Tuning a nanobody against Arabidopsis ARR6

The nanobody covers a surface of the Arabidopsis thaliana response regulator ARR6 where a strand lies between two helices, mixing acidic side chains with hydrophobic ones. All structures and binding outcomes here are computed, not measured.

Target sequence: MAEVMLPRKMEILNHSSKFGSPDPLHVLAVDDSHVDRKFIERLLRVSSCKVTVVDSATRALQYLGLDVEEKSVGFEDLKVNLIMTDYSMPGMTGYELLKKIKESSAFREVPVVIMSSENILPRIDRCLEEGAEDFLLKPVKLSDVKRLRDSLMKVEDLSFTKSIQKRELETENVYPVHSQLKRAKI

Starting nanobody: QVQLVESGGGLVQPGGSLRLSCAASGFSISWGGMTWVRQAPGKGPEWIAVIVSDIPIPRTDSTKGRFTISRDNAKNTLYLQMTSLKPEDTALYYCAKGAGPRSPLGYRGPGTQVTVSS

Computed backbone of the complex, before any changes:
Amino acid sequence: MAEVMLPRKMEILNHSSKFGSPDPLHVLAVDDSHVDRKFIERLLRVSSCKVTVVDSATRALQYLGLDVEEKSVGFEDLKVNLIMTDYSMPGMTGYELLKKIKESSAFREVPVVIMSSENILPRIDRCLEEGAEDFLLKPVKLSDVKRLRDSLMKVEDLSFTKSIQKRELETENVYPVHSQLKRAKI
Amino acid sequence: QVQLVESGGGLVQPGGSLRLSCAASGFSISWGGMTWVRQAPGKGPEWIAVIVSDIPIPRTDSTKGRFTISRDNAKNTLYLQMTSLKPEDTALYYCAKGAGPRSPLGYRGPGTQVTVSS
């Protein structure tokens, strides 16, 4: 709850802890369907999110700075709080996009949500194993977006608190339990 | 404040049943993945099952068909129904927020001990 007296140190301290006007959550939405892309953009804007939409996984990678020959670094100054991607897209699927995001240093901690018109368990499971945070059947509902937004705001608060007390709770209470669970990526 | 608290463990005979509960506070379990994990002494963690969008996905073959993950979104509580318990199921069982080992939003509880013994 501290004010955002944000020393320049890490992004540990948020700018908007003063509560008066927090920056909106920034969502990157990826969907090759024009109709679906406009629909999700509207839901996110109505939910007070900042939205960037792109029509392919390749365009998403370009936006994130992951399309160059660099070793999956990405644009470190770009702030994206959530990536929502369709699964079935021409060229590169949402699964392949997910893998590249999670391999990057700049965006591996950004939650990725898969959207799909199909409930195919092996696809869902594979995405979850690679780090997808959630899977949503289309059509995505306003309630889905609101729950996601609310969950992410709570996580951002915890991340801030966790950074402050990171040293004492090394195992598992992090994200916040990762060390006892021995998450693959640690 | 995010918290997960497991309960329902204990000593049970082979062939018996238990239902584990995981009460969540500080976030909604209705969104995102929730997972049950177990860890036996001297072994690595074993992901038993995940539930996402109310779709249960088993992950461990030895418990498939015997253990069922579910959640009650109104009570913000995750469950693991265990049946046909075997001595090999003896472990610390804990729930976690997150759909898999690479999830950035993972939280877990301290766990509840299940001991299956004659």
């Amino acid at each position: 709850m501290a004010e955002v007296m944000l020393p320049r140190k890490m992004e540990i301290l948020n700018h908007s802890s003063k509560f008066g006007s927090p920056d909106p959550l920034h969502v990157l939405a990826v969907d090759d369907s024009h109709v679906d892309r406009k629909f999700i953009e509207r839901l996110l804007r109505v939910s007070s999110c900042k939205v960037t939409v792109v029509d392919s996984a390749t365009r998403a990678l370009q936006y994130l700075g992951l399309d160059v020959e660099e070793k999956s670094v990405g644009f470190e100054d770009l702030k994206v709080n959530l990536i929502m991607t369709d699964y079935s897209m021409p060229g590169m699927t949402g699964y392949e996009l997910l893998k590249k995001i999670k391999e990057s240093s700049a965006f591996r901690e950004v939650p990725v949500v898969i959207m799909s018109s199909e409930n195919i368990l092996p696809r869902i499971d594979r995405c979850l194993e690679e780090g997808a945070e959630d899977f949503l059947l289309k059509p995505v509902k306003l309630s889905d977006v609101k729950r996601l937004r609310d969950s992410l705001m709570k996580v951002e608060d915890l991340s801030f608190t966790k950074s402050i007390q990171k040293r004492e709770l090394e195992t598992e209470n992090v994200y916040p339990v990762h060390s006892q669970l021995k998450r693959a990526k640690i | 404040q995010v918290q997960l608290v497991e309960s329902g463990g204990g000593l049970v005979q082979p062939g018996g049943s238990l239902r584990l509960s995981c009460a969540a506070s500080g976030f909604s379990i209705s969104w995102g993945g929730m997972t049950w994990v177990r860890q036996a002494p001297g072994k690595g963690p074993e992901w038993i099952a995940v539930i996402v969008s109310d779709i249960p996905i088993p992950r461990t073959d030895s418990t498939k068909g015997r253990f069922t993950i579910s959640r009650d979104n109104a009570k913000n509580t995750l469950y693991l129904q265990m049946t046909s318990l075997k001595p090999e199921d003896t472990a610390l069982y804990y729930c976690a927020k997150g759909a898999g080992p690479r999830s950035p939003l993972g939280y877990r509880g301290p766990g509840t001990q299940v001991t299956v013994s004659s």

Numbering is sequential along each chain, not by an antibody scheme. Residues numbered above 118 belong to the target, and the others are the binder's unless stated otherwise.

Initially, W31 in CDR1 rests against target L148 and S151, while the backbones of G32 and G33 hydrogen-bond to D134 and E133. V50, V52 and A99 surround target L128, and R59, K97 and R102 form salt bridges with D125, E133 and E130. Each design is built from and compared with the parent, the best design so far.

The first substitution, P104→G, is predicted to cost affinity, though with some doubt. This CDR3 proline lies against target E109, whereas glycine makes a backbone hydrogen bond to Q165 in a shifted pose. Proline stays.

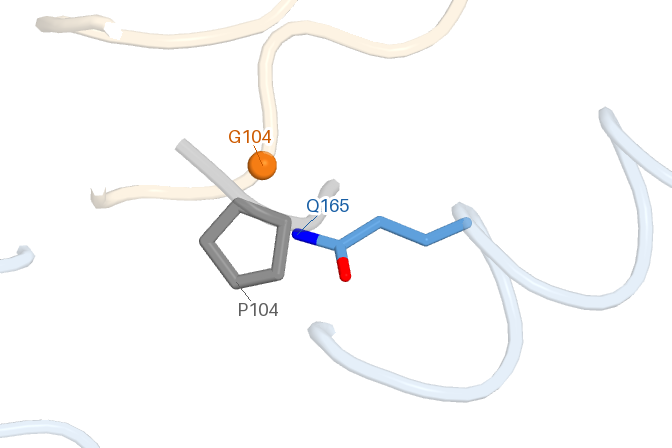
P104→G near target Q165, with the old side chain gray, the new residue orange and the target blue. Dashes in these pictures mark polar contacts in a single prediction; the text follows the consensus of the predictions, so the two can differ.

The G106→L design is classed as neutral for predicted affinity. Leucine reaches target L169 where glycine has no steady partner, but I57 loses I124, perhaps offsetting the gain. The parent is kept.

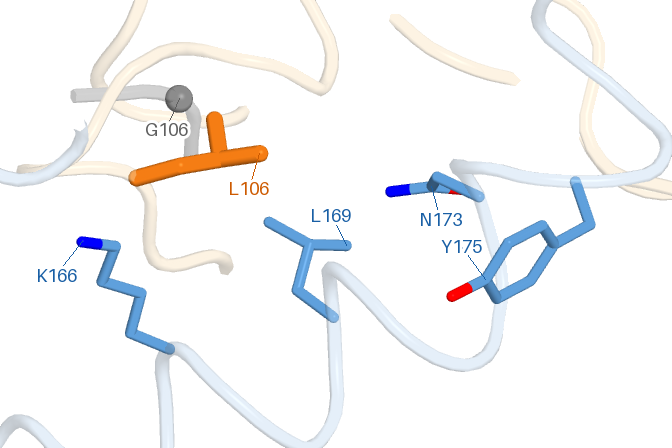
G106→L with target K166, L169, N173 and Y175.

With G26→Q, A99→L, P101→N and P104→Y, the modelled interaction is undermined. The binder can no longer be placed reliably. Leucine may crowd target L128 where alanine fits, but no single substitution can be blamed, and all are dropped.

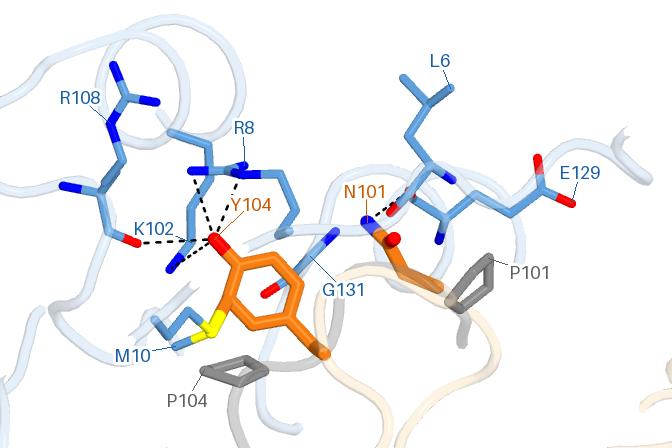
P104→Y and P101→N with target residues including K102, R108 and E129.

G32→N is predicted to be a large setback. In the parent, the glycine backbone bonds to target D134; with asparagine, no dependable complex emerges. This close approach to the strand may leave no room for a side chain, or may need a backbone shape that favors glycine.

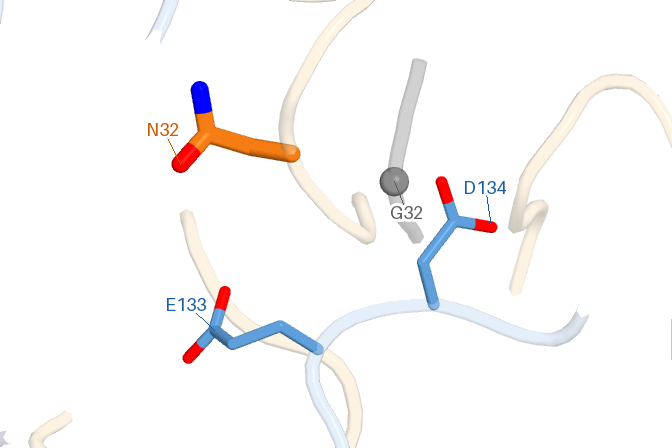
G32→N beside target E133 and D134.

The P101→R variant is expected to bind more strongly. Proline only grazes target E129, whereas arginine forms a salt bridge with it, and I55 gains F135 as the pose shifts. A long, positive side chain in CDR3 plausibly suits this acidic helix. This design becomes the parent.

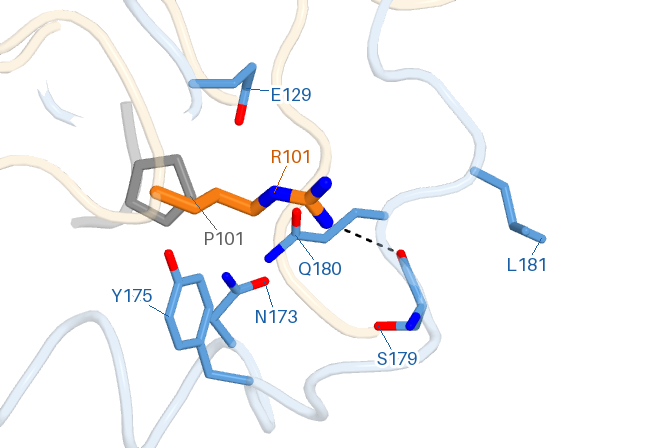
P101→R with target residues including E129, N173 and Y175.

Combining R101→E, R102→K, P104→G and L105→F brings no real change in computed binding. Position 101 loses its bridge to target E129, while lysine preserves the one to E130. G104 adds a backbone bond to E133, and F105 meets E133, V155 and K162, which may compensate. The parent stands.

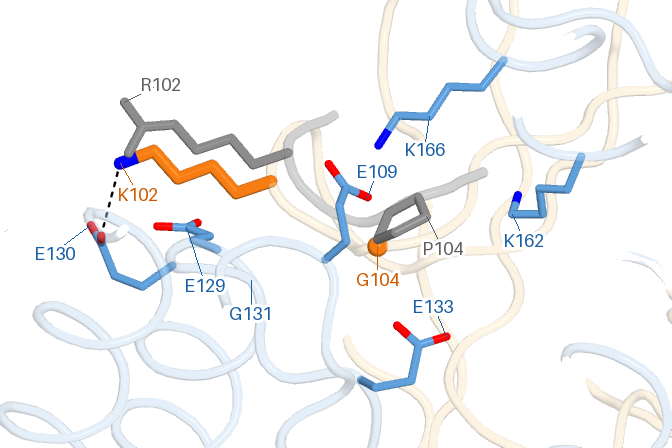
R102→K and P104→G with target residues including E130 and E133.

For S28→T, G33→L, R101→P and G106→D, the prediction is a large loss of affinity. The binding geometry becomes uncertain. Proline removes the charge that pairs with target E129, and leucine adds bulk near E133, but their effects cannot be separated here.

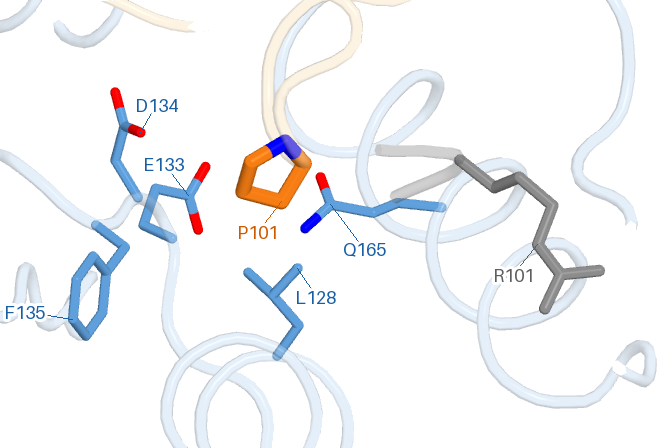
R101→P with target residues including L128, E133 and D134.

The design carrying W31→F, S103→T, L105→P and G106→K is predicted to enhance affinity. In the current parent, W31 only brushes the target, whereas F31 settles among target P111, V113, L148 and L152. The new CDR3 residues make no steady contact, but G33 and K97 regain their bonds to E133. No one substitution can take the credit, and all are carried forward.

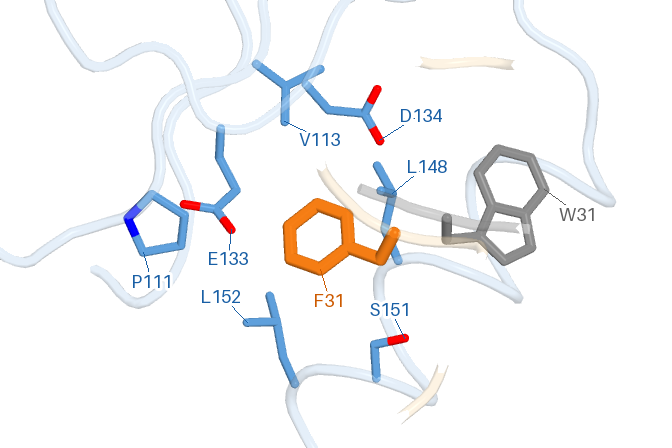
W31→F among target residues including V113, L148 and L152.

S30→E, G32→V, I55→H and R101→N together severely weaken the modelled interaction. The parent's residues engage target R147, D134, L137 and E129, respectively, and the variant has no trustworthy pose. Losing G32 is a plausible cause, given the earlier asparagine result.

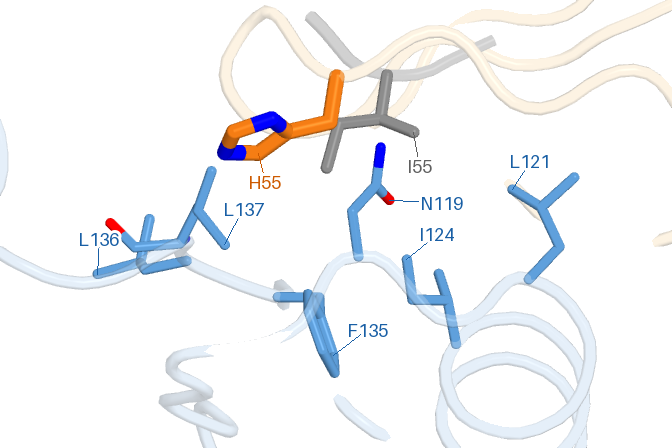
I55→H with target residues including N119, F135 and L137.

P58→N is predicted to be a wash. Neither residue at this CDR2 position holds a steady contact with the target, and proline is retained.

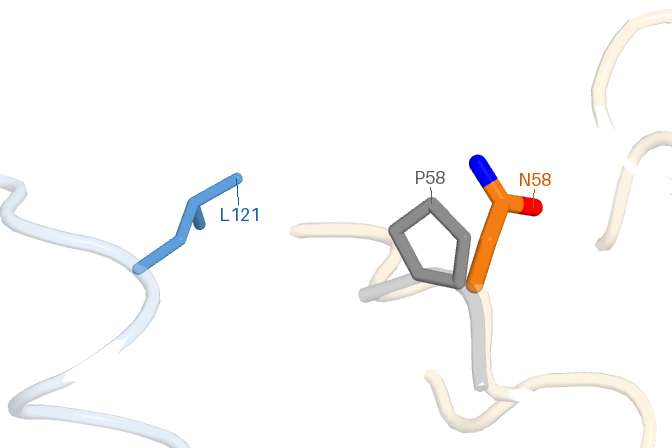
P58→N near target L121.

The V52→D variant is expected to bind far less strongly. Valine sits against target L128 and D134. Aspartate keeps those neighbors and even bonds to the backbone of F135, but it puts a negative charge beside D134. Repulsion probably outweighs the new bond, and the shifted binder also loses the hold of S30 on R147.

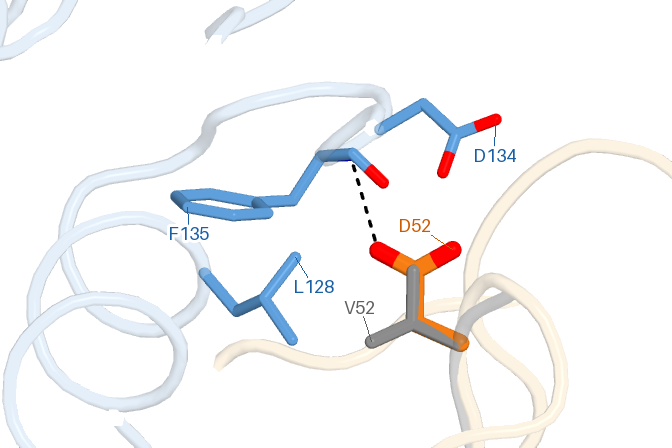
V52→D with target L128, D134 and F135.

P104→G is now made in the current parent, and the computed outcome is a slight improvement. Neither residue contacts the target steadily, but the pose adjusts so that V50 meets L128 and R59 leans on E129. The effect seems indirect, and its contrast with the first design shows that a substitution depends on its background. This design becomes the parent.

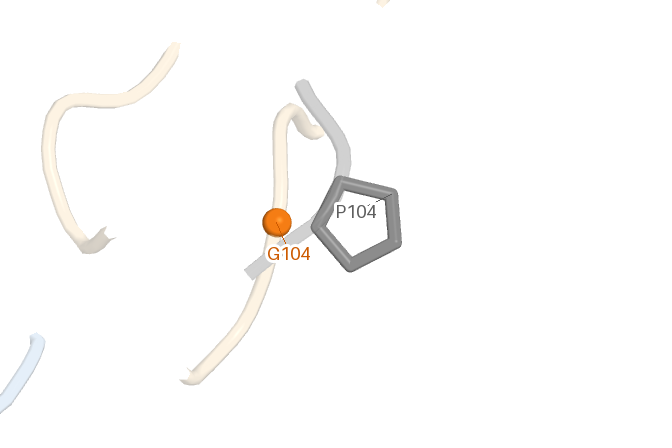
P104→G, with no target residue close enough to draw.

Reverting with F31→W probably makes no real difference to predicted affinity. Both rings lie against target L148, S151 and L152. Tryptophan adds a hydrogen bond to D134, while G33 and S53 lose theirs. Phenylalanine stays, although this result suggests that it alone does not explain the earlier gain.

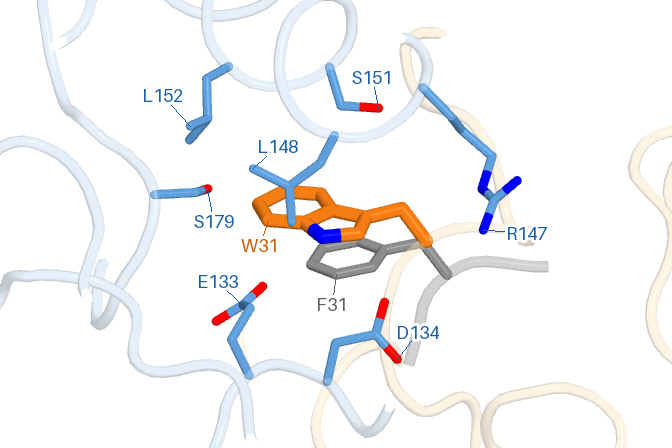
F31→W with target residues including D134, L148 and L152.

The combination S30→Y, G32→K, A99→E and R101→Y sharply reduces predicted affinity. It alters residues touching target R147, D134, L128 and E129, and leaves no credible pose. Once again G32 acquires a side chain, though placing glutamate by hydrophobic L128 could also contribute.

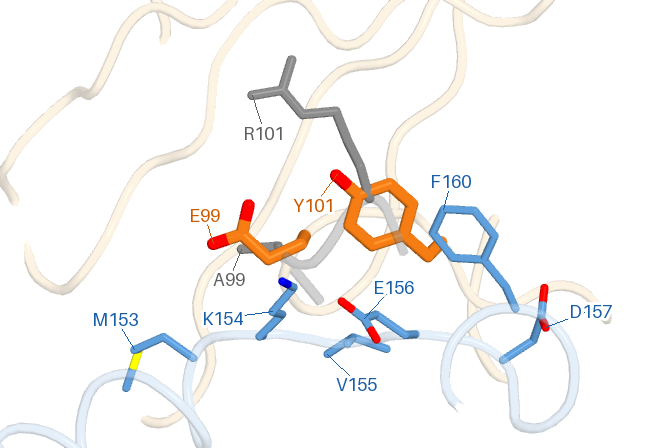
R101→Y and A99→E with target residues including K154, E156 and F160.

Under S30→E, V50→Y, I57→R and R101→N, the modelled interaction is badly undermined. In the parent, V50 and I57 cover target L128, I124 and D125. Larger, more polar replacements may fit this helix poorly, but the variant's placement is too uncertain to tell.

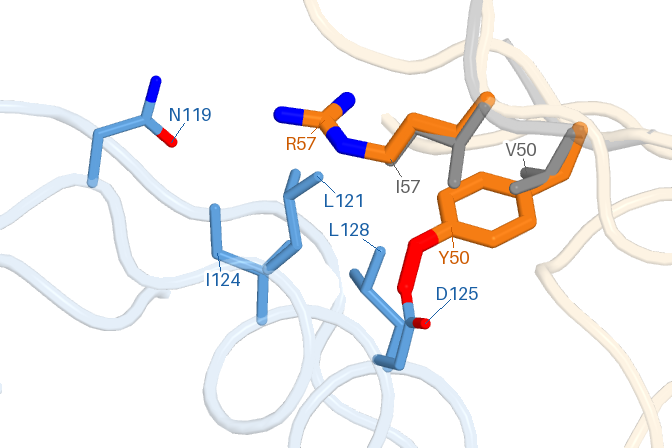
I57→R and V50→Y with target residues including I124, D125 and L128.

R101→P alone is a predicted setback. Arginine holds target E129 through a salt bridge, packing and a backbone hydrogen bond. Proline, lacking both the charge and a backbone NH, scarcely reaches it. The reversal supports keeping arginine.

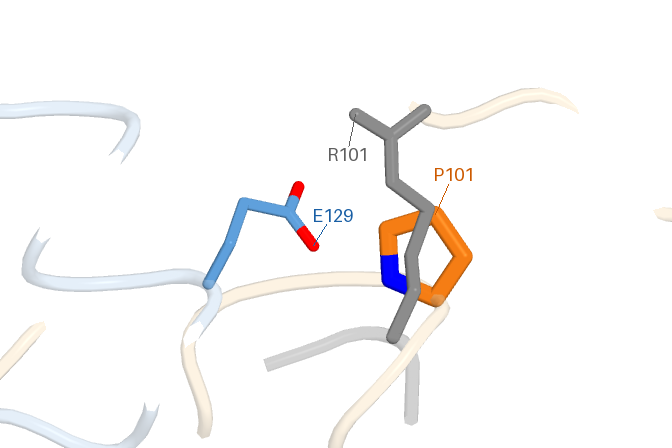
R101→P beside target E129.

The variant with D54→E, P56→T, P58→N and R102→K is expected to bind about as strongly as the parent. The CDR2 positions touch the target little or not at all, before or after, and lysine maintains the salt bridge to E130. The parent is unchanged.

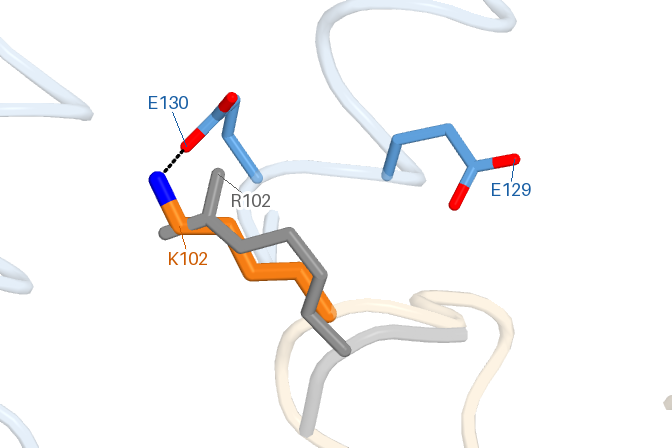
R102→K with target E129 and E130.

The substitution R101→Y brings a decline in computed binding. Tyrosine keeps the backbone bond to target E129 and adds contacts with P176, H178 and S179, but it cannot form the salt bridge. Charge appears to matter more here than extra contact, so arginine stays.

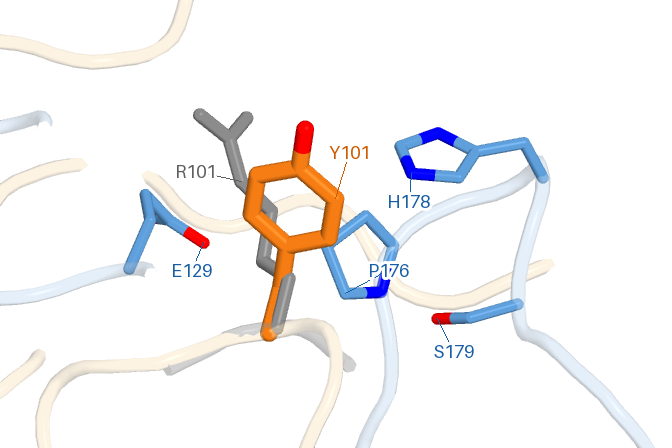
R101→Y with target E129, P176, H178 and S179.

For V50→Y alone, the prediction is a large loss of affinity. Tyrosine still touches target L128 and adds a hydrogen bond to D125, yet I57 loses its packing against D125, as do R59 and R101 against E129. The ring probably wedges these residues away from the helix.

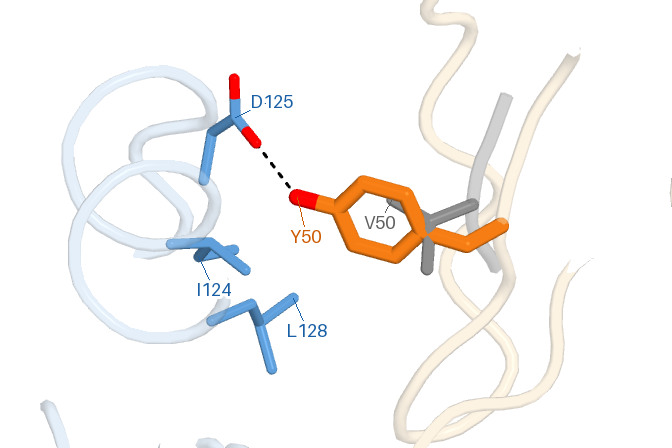
V50→Y with target I124, D125 and L128.

The best design overall carries W31→F, P101→R, S103→T, P104→G, L105→P and G106→K. It is predicted to bind far better than the starting nanobody, with a confidently modelled interface.

Final sequence: QVQLVESGGGLVQPGGSLRLSCAASGFSISFGGMTWVRQAPGKGPEWIAVIVSDIPIPRTDSTKGRFTISRDNAKNTLYLQMTSLKPEDTALYYCAKGAGRRTGPKYRGPGTQVTVSS

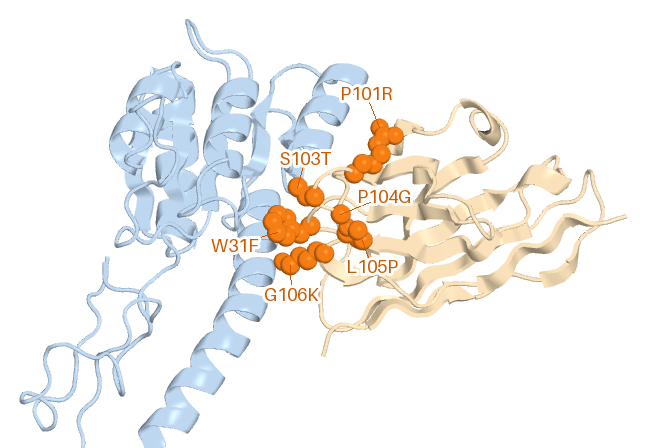
The final complex, with the target pale blue, the binder pale orange and side chains that differ from the start as orange spheres.

The predictions favor a binder that meets this target's acidic residues with positive charge: R59 for D125 and E129, K97 for E133, R101 for E129, and arginine or lysine at 102 for E130. They favor compact hydrophobic side chains at 50, 52 and probably 99 around target L128, with I57 covering I124. In CDR1, either phenylalanine or tryptophan at 31 suits target L148 and L152, while glycines at 32 and 33 bring the backbone against D134 and E133.

The changes to avoid, on these predictions, are a side chain at 32, a bulky ring at 50, a negative charge at 52 and an uncompensated loss of arginine at 101. Positions 103 to 106 end up without steady target contacts and seem to act indirectly, so substitutions there are best judged afresh in each parent.